User: What is the target, and where does the binder sit?

Reply: It is a DUF4123 domain-containing protein from Enterobacteriaceae, possibly just one domain of it. An 84-residue minibinder covers its N-terminal helix, a second helix and the loop leading into that one. The structures and binding effects described here are computed, not measured, and may be mistaken.

User: Here is the target sequence: MSQSFRIAVQQLLSSTNISLYGLVDGLQYERFTGKELIKEKNAVVPLFDRYPDSRIAFAGPWLVDMQRRMNFSEQLVALEIFCPSVSWITTSVNLDQLVKHLQQFMNIILPEGETALLRFQDPRVQPRLGTILDEEQHSELTGITTGWVSLVNNQVYSLREKEFI

And the starting binder, the first parent sequence: MVEIFEIDDGEYNGIFSENFLEIMIENDEDKKLIIQFLKKILQKMINSSSSSPSAIKKVLSYIRKLSDDDDDDEEVEELEEALR

Predicted complex (target, then binder):
Amino acid sequence: MSQSFRIAVQQLLSSTNISLYGLVDGLQYERFTGKELIKEKNAVVPLFDRYPDSRIAFAGPWLVDMQRRMNFSEQLVALEIFCPSVSWITTSVNLDQLVKHLQQFMNIILPEGETALLRFQDPRVQPRLGTILDEEQHSELTGITTGWVSLVNNQVYSLREKEFI
Amino acid sequence: MVEIFEIDDGEYNGIFSENFLEIMIENDEDKKLIIQFLKKILQKMINSSSSSPSAIKKVLSYIRKLSDDDDDDEEVEELEEALR
């Protein structure tokens, strides 16, 4: 398994009320597998769930319950090793709550006043978030989680700690 | 593929292939982590009113297989008794 997944499972095992989710770049998943992610209630869900963005949901951010869909573990670890495309989130909240929380952060207002789409499902973006977001914004984004890790340049990045580990 | 396990009870689903073993388990420490991961899933399945006894037994069987001859796993024995 990847070092990021190893750490995520260790975090999952550290508490009884924690779940493990994969945050997946849907475009990279489709390129790697030749198939689009398909919505499964309570298990595999897109963050782009409302018109008009739902028309491109396949290529946006997805959340996968790694315990309810055990077969995704090998696919997503293989994808993660192939390209920066997967993050592992541990949290005490359920999938529906995590979806609603992350949806609040898809669009941010830049210091110049412009609105930008925040592609936090792309692990390459995550180290930049530590410099773009102030401490309050970062705490709000990550505060729902107990862990948020990914592979960036074959190194594990922790979004919560804003550092490579 | 050498072996395929399918677990499908609607709520908890999984397919375990030779690729799963190759990708997920590189050493004994990885094997221990995967066993613990599956045990945690199994506990959630047992606590769920919607999971079938046959699906639970399949996951438990796979855990037993991954554990080799480590028959002193008290956690697995307790789970097996809970299913009787």
């Amino acid at each position: 398994m990847s070092q990021s997944f190893r750490i995520a499972v260790q975090q999952l095992l550290s508490s009884t009320n924690i779940s493990l989710y994969g945050l997946v770049d849907g475009l990279q998943y489709e390129r790697f597998t030749g198939k689009e992610l398909i919505k499964e209630k309570n298990a595999v869900v897109p963050l782009f769930d409302r018109y008009p963005d739902s028309r491109i949901a396949f290529a946006g951010p997805w959340l996968v319950d790694m315990q309810r869909r055990m077969n995704f573990s090998e696919q997503l670890v293989a994808l993660e090793i192939f390209c920066p495309s997967v993050s592992w989130i541990t949290t005490s909240v359920n999938l529906d709550q995590l979806v609603k929380h992350l949806q609040q952060f898809m669009n941010i207002i830049l210091p110049e006043g412009e609105t930008a789409l925040l592609r936090f499902q792309d692990p390459r973006v995550q180290p930049r978030l530590g410099t773009i977001l102030d401490e309050e914004q970062h705490s709000e984004l990550t505060g729902i989680t107990t862990g948020w890790v990914s592979l960036v340049n074959n190194q594990v990045y922790s979004l919560r700690e804003k550092e490579f580990i | 593929m050498v072996e395929i396990f399918e677990i499908d009870d609607g709520e908890y689903n999984g397919i375990f292939s030779e690729n799963f073993l190759e990708i997920m388990i590189e050493n004994d420490e990885d094997k221990k982590l995967i066993i613990q991961f599956l045990k945690k899933i199994l506990q959630k399945m047992i606590n769920s009113s919607s999971s079938s006894p046959s699906a639970i037994k399949k996951v438990l069987s796979y855990i037993r297989k991954l554990s080799d001859d480590d028959d002193d796993d008290e956690e697995v024995e307790e789970l097996e008794e809970a299913l009787r």

What happens with N13R in the binder's second strand and K44R in its second helix?

Reply: The pair is predicted to improve binding, and this variant becomes the parent sequence. R13 keeps the backbone hydrogen bonds to target R68 and M70, adds a salt bridge to E40 and touches N71. R44 keeps the hydrogen bond to target Q67 and trades the one to S19 for a salt bridge with D65. Each arginine also lies near a target arginine, so the net value of the charges is unclear.

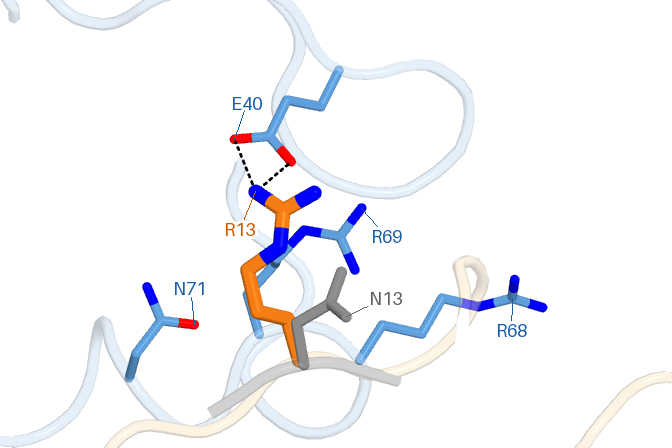
N13R beside target E40, R68, R69 and N71, with the old side chain gray, the new one orange and target residues blue. Dashes in these pictures mark polar contacts in a single prediction; a bond that most other predictions lack is treated as absent in the text.

User: What about R13D and R44H at those same positions?

Reply: Predicted binding is weaker, so the arginines stay. Both salt bridges vanish, D13 loses the backbone bond to target M70, and H44 only grazes T16 and Q67. The lost hydrogen bonds may matter as much as the charges.

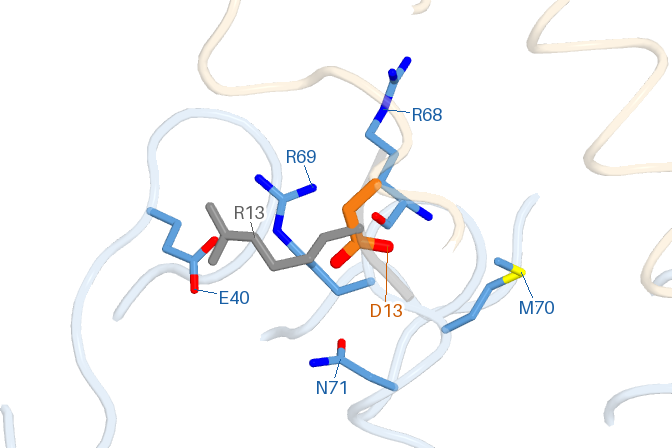
R13D with target E40 and R68 to N71.

User: And D30N with K40F, both in the second helix?

Reply: They are expected to reduce affinity sharply. Neutral N30 turns the salt bridge with target R6 into a hydrogen bond. F40 still lies against target L12 and L13, but its ring cannot replace lysine's hydrogen bonds to the backbone of L12 and S15. Either loss could be responsible.

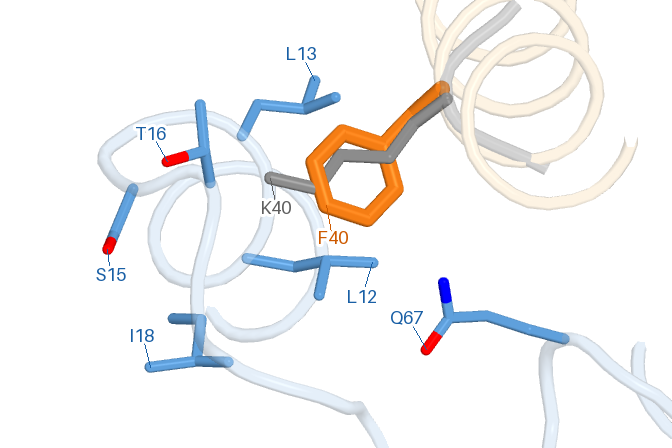
K40F with target L12, L13, S15 and Q67.

User: How do F16L in the second strand and I41F in the second helix fare?

Reply: This variant is much less likely to bind, by the model. Both positions still touch target M70, and F41 retains Q67, but binder R44 loses its salt bridge. Moving an aromatic ring from one position to the other may distort the fit around M70.

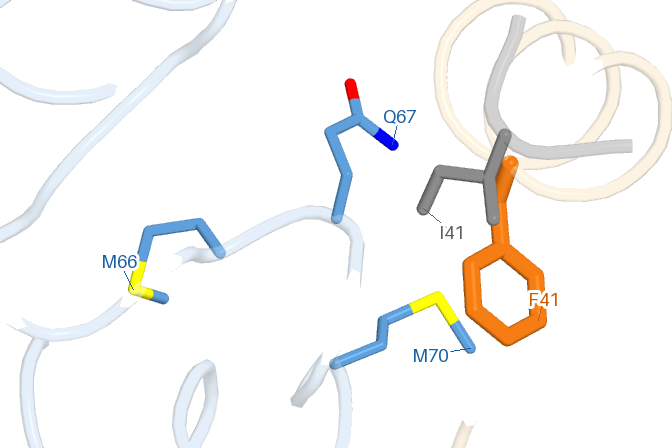
I41F with target M66, Q67 and M70.

User: What of I56M and L79F, in the third and fourth helices?

Reply: The variant is superior by the score and takes over as the parent sequence. Neither position touches the target consistently, before or after, though binder F20 gains a backbone hydrogen bond with target E74. Better packing within the binder is possible, but the contacts do not explain the gain.

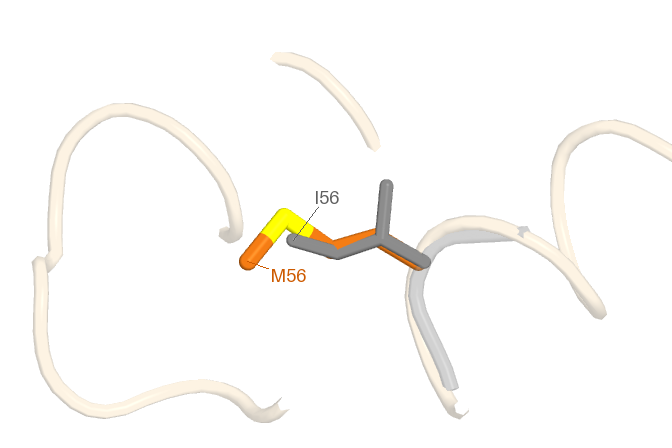
I56M, with no target residue close enough to draw.

User: What does G10N in a loop do alongside I41L?

Reply: The combination is predicted to impair binding. N10 loses glycine's faint contact with target R69. L41 meets target Q67 and M70 as isoleucine does, yet binder R13 loses its backbone bond to M70. A less flexible loop or leucine's different branching could be shifting the strand.

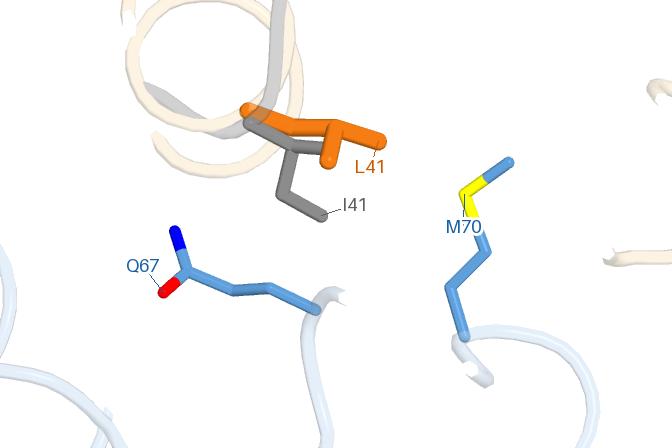
I41L with target Q67 and M70.

User: Suppose the second helix takes D30W and I41S.

Reply: Predicted binding is far weaker, and the model finds no reliable placement for the binder. Tryptophan removes the acid that pairs with target R6, while serine offers little surface to Q67 and M70. Both are plausible causes, though there are no new contacts to check.

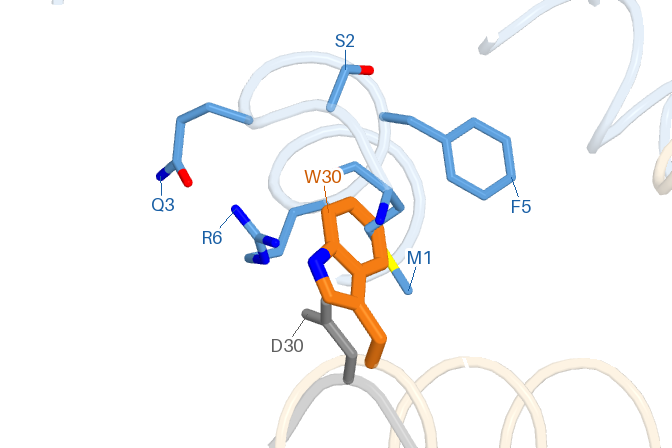
D30W laid onto the parent's pose, with target M1, F5 and R6.

User: And L33E with R44H, along that same helix?

Reply: This variant is markedly inferior by the score. The binder shifts position, and neither new residue holds a lasting contact. L33 in the parent lies against target M1, R6, V9 and Q10, a partly greasy patch where a carboxylate is probably costly to bury. H44 also gives up the bonds to target D65 and Q67.

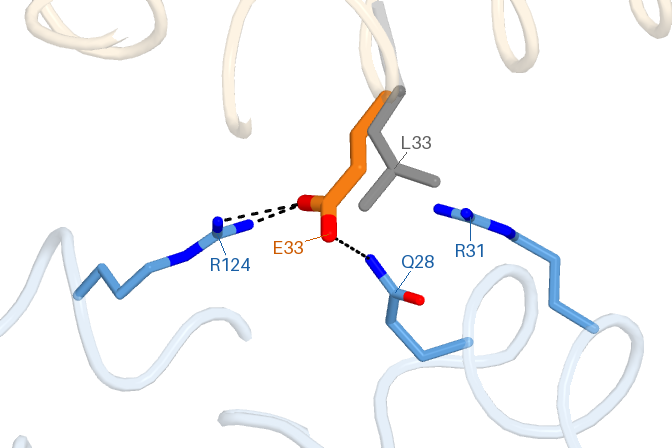
L33E with the old binder laid onto the new pose, near target Q28, R31 and R124.

User: What comes of F16H with L33W?

Reply: They are expected to reduce affinity greatly, leaving the binder's position uncertain. Histidine puts a polar ring where phenylalanine covers target M70, and tryptophan may be too large for leucine's place beside R6 and V9. Their effects cannot be separated.

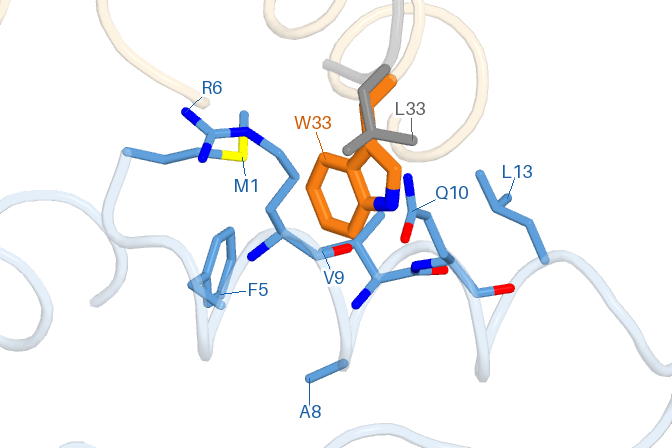
L33W laid onto the parent's pose, with target M1, R6, V9 and Q10.

User: How about F20E, in the first helix, with D30W?

Reply: By the model, this variant is far less likely to bind, and it has no dependable docked arrangement. F20E replaces a ring resting on target E74 with a like charge, which probably repels it. D30W again removes the partner of target R6.

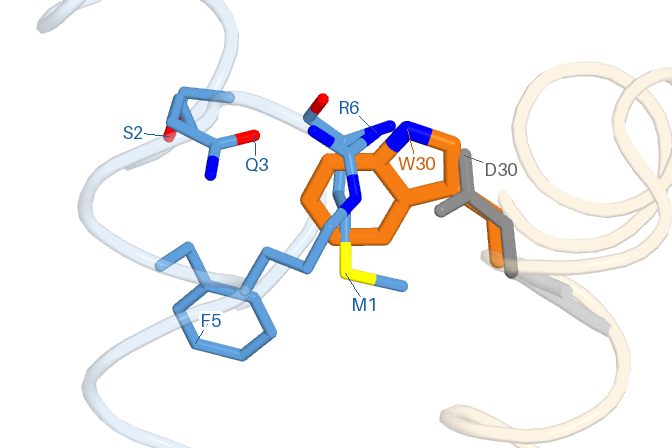
D30W laid onto the parent's pose, with target M1, S2, Q3, F5 and R6.

User: What happens with I15V in the second strand, M24F in the first helix, I25V just after it, and I41T?

Reply: Together they are expected to enhance affinity, and all four enter the parent sequence. F24 keeps the backbone bond to target M1 and lies against M1, F5, S73, E74 and V77, a broad surface that seems suited to a flat ring. T41, branched like isoleucine, still touches target Q67 and M70, and now hydrogen-bonds to Q67. V15 retains target N71, while V25 loses a marginal contact with M1. Elsewhere, binder F5 reaches target M70 and binder S17 bonds to E74. No single mutation can be credited.

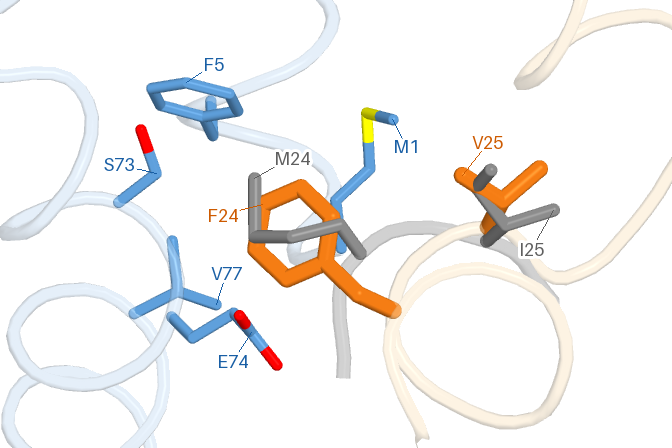
M24F and I25V with target M1, F5, S73, E74 and V77.

User: What if the phenylalanines become tryptophans, with F24W and, in the second helix, F37W?

Reply: Predicted binding is weaker. W24 keeps the same partners, but W37 leaves target V9, L12 and Q67 for F5 and S73, retaining only M70. Binder T41 also loses its bond to Q67. The larger ring at 37 may fit poorly, though W24 could contribute.

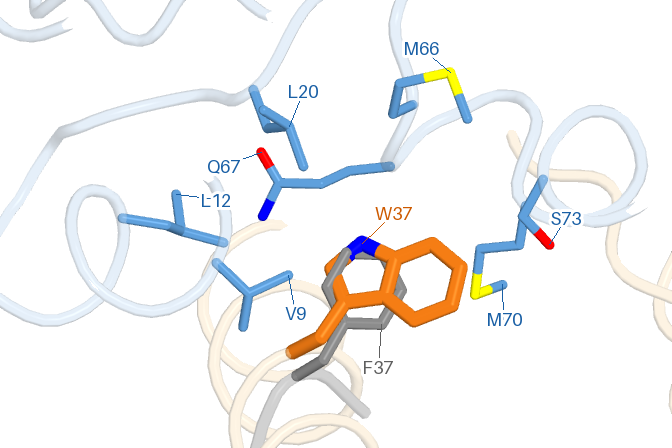
F37W with target V9, L12, Q67, M70 and S73.

User: And the loop mutations E11P and N19D?

Reply: They are predicted to impair binding severely. P11 keeps the backbone bond to target R69 but loses the salt bridge with R68, and proline restricts the loop. D19 only brushes target E74, as asparagine does, yet brings a negative charge near it. Binder V15 also loses target N71, suggesting a displaced strand.

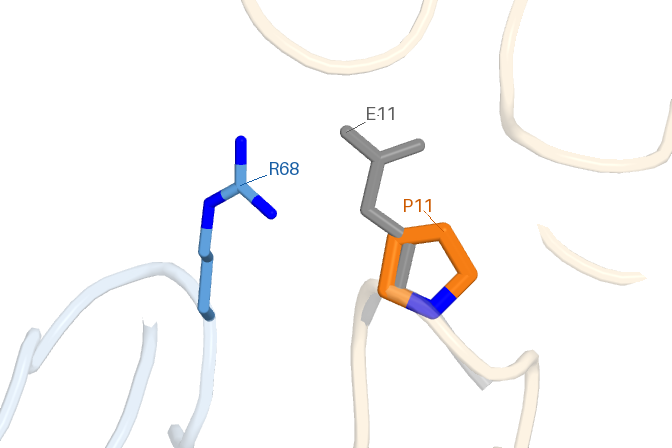
E11P beside target R68.

User: What about F5L in the binder's first strand, with T41I?

Reply: The variant is far inferior by the score. The smaller L5 hardly reaches target M70, and I41 keeps its nonpolar contacts but cannot hydrogen-bond to Q67. Earlier parents carry I41, so the shortened side chain at 5 may account for part of so large a drop.

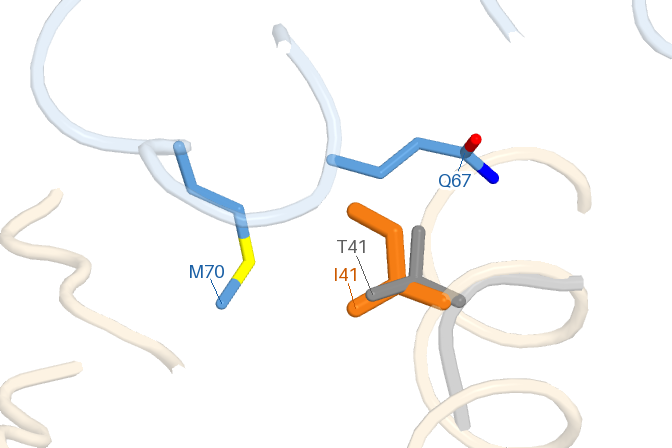
T41I with target Q67 and M70.

User: How do R13M and R44N compare with the arginines?

Reply: Predicted binding is about the same, and the parent sequence stays. The salt bridges to target E40 and D65 disappear, but so do the close like charges of R69 and R68, which may balance out. M13 retains both backbone bonds and N44 still bonds to target Q67, unlike the D13 and H44 pair. Those hydrogen bonds may therefore count for more than positive charge.

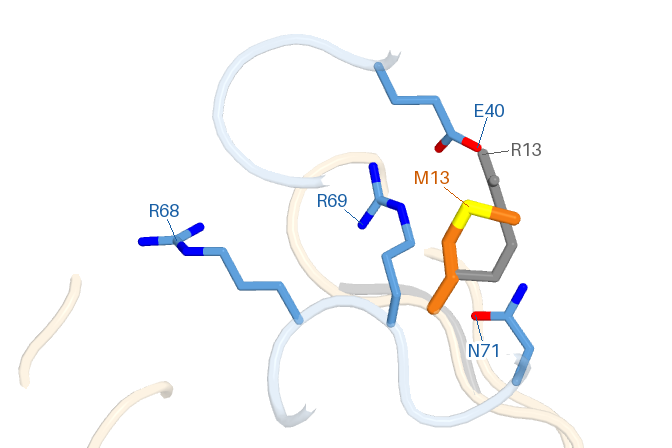
R13M with target E40, R68, R69 and N71.

User: And G14V with V15H, neighbours in the second strand?

Reply: Expected affinity is essentially unchanged, and neither is kept. V14 makes fuller contact with target M70 than glycine does, while binder F5 loses it, possibly an even exchange. H15 touches target N71 just as valine does.

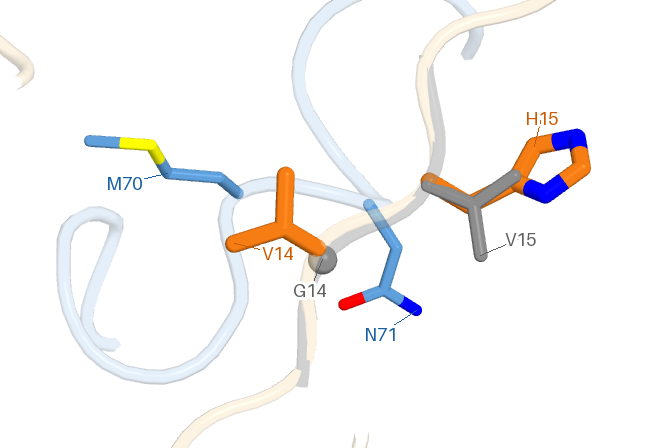
G14V and V15H with target M70 and N71.

User: What do Y12E, in the loop before that strand, and F16M do?

Reply: This variant is less likely to bind, by the model. E12 gives up tyrosine's contact with target Q67 and R68, while M16 still touches M70. The loop seems to rearrange: binder D8 pairs with target R68 and R69, and binder E11 loses its bonds to them. The new salt bridges apparently do not make up for the losses.

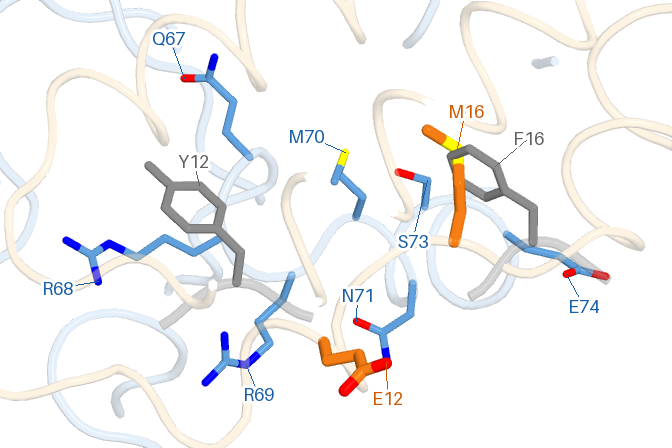
Y12E and F16M with target Q67, R68, R69 and M70.

User: What about R13H, F37L and R44M, together with E26Y in the loop after the first helix?

Reply: They are predicted to impair binding heavily. H13 loses the salt bridge to target E40 and the backbone bond to M70. Y26 forfeits the bonds to target M1 and R6. L37 reaches only target V9, where phenylalanine also spans L12, Q67 and M70, and M44 touches Q67 without hydrogen-bonding. The damage is probably shared.

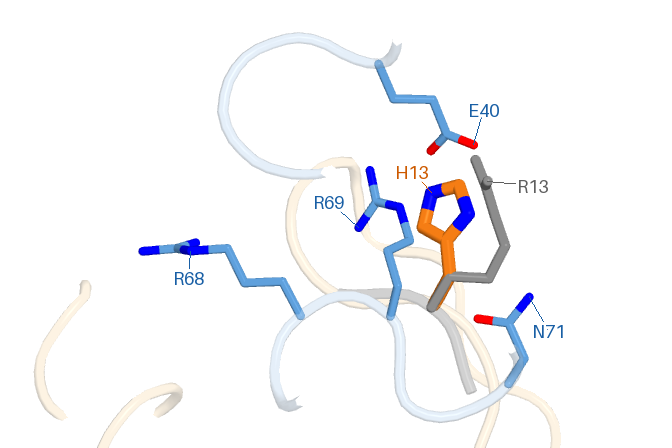
R13H with target E40, R68, R69 and N71.

User: Which design comes out best overall?

Reply: The one carrying N13R, I15V, M24F, I25V, I41T, K44R, I56M and L79F. Its predicted binding is far stronger than that of the starting binder, and its interface is modelled with confidence.

Its sequence is: MVEIFEIDDGEYRGVFSENFLEIFVENDEDKKLIIQFLKKTLQRMINSSSSSPSAMKKVLSYIRKLSDDDDDDEEVEEFEEALR

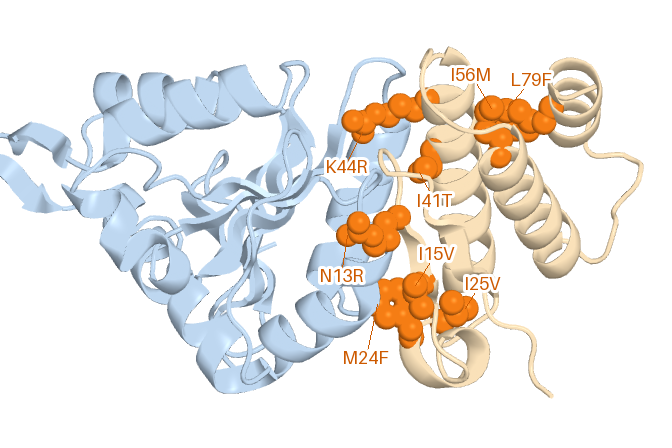
The final complex, with the target pale blue, the binder pale orange and the side chains that differ from the start as orange spheres.

User: What does this target want from a binder?

Reply: Since mutations come in groups, each preference is an inference. The predictions favor a nonpolar centre, with binder F5, F16 and F37 around target M70, F24 against target M1, F5 and V77, and a medium-sized L33 beside target V9. At binder position 41 they favor compact threonine, which touches M70 while hydrogen-bonding to Q67.

Around that centre, they favor binder acids at 11, facing target R68, and at 26 and 30, facing R6. Binder Y12 covers target Q67 and R68, and binder K40 bonds to the backbone at L12 and S15. Binder position 13 should preserve the backbone pairing with target R68 and M70, and 44 should hydrogen-bond to Q67. Arginines serve at both, though methionine and asparagine together do about as well.

The predictions argue against tryptophan at binder positions 30, 33 and 37, smaller side chains at 5, 16 and 37, a charge at 33, proline at 11, and acids at 19 or 20 near target E74.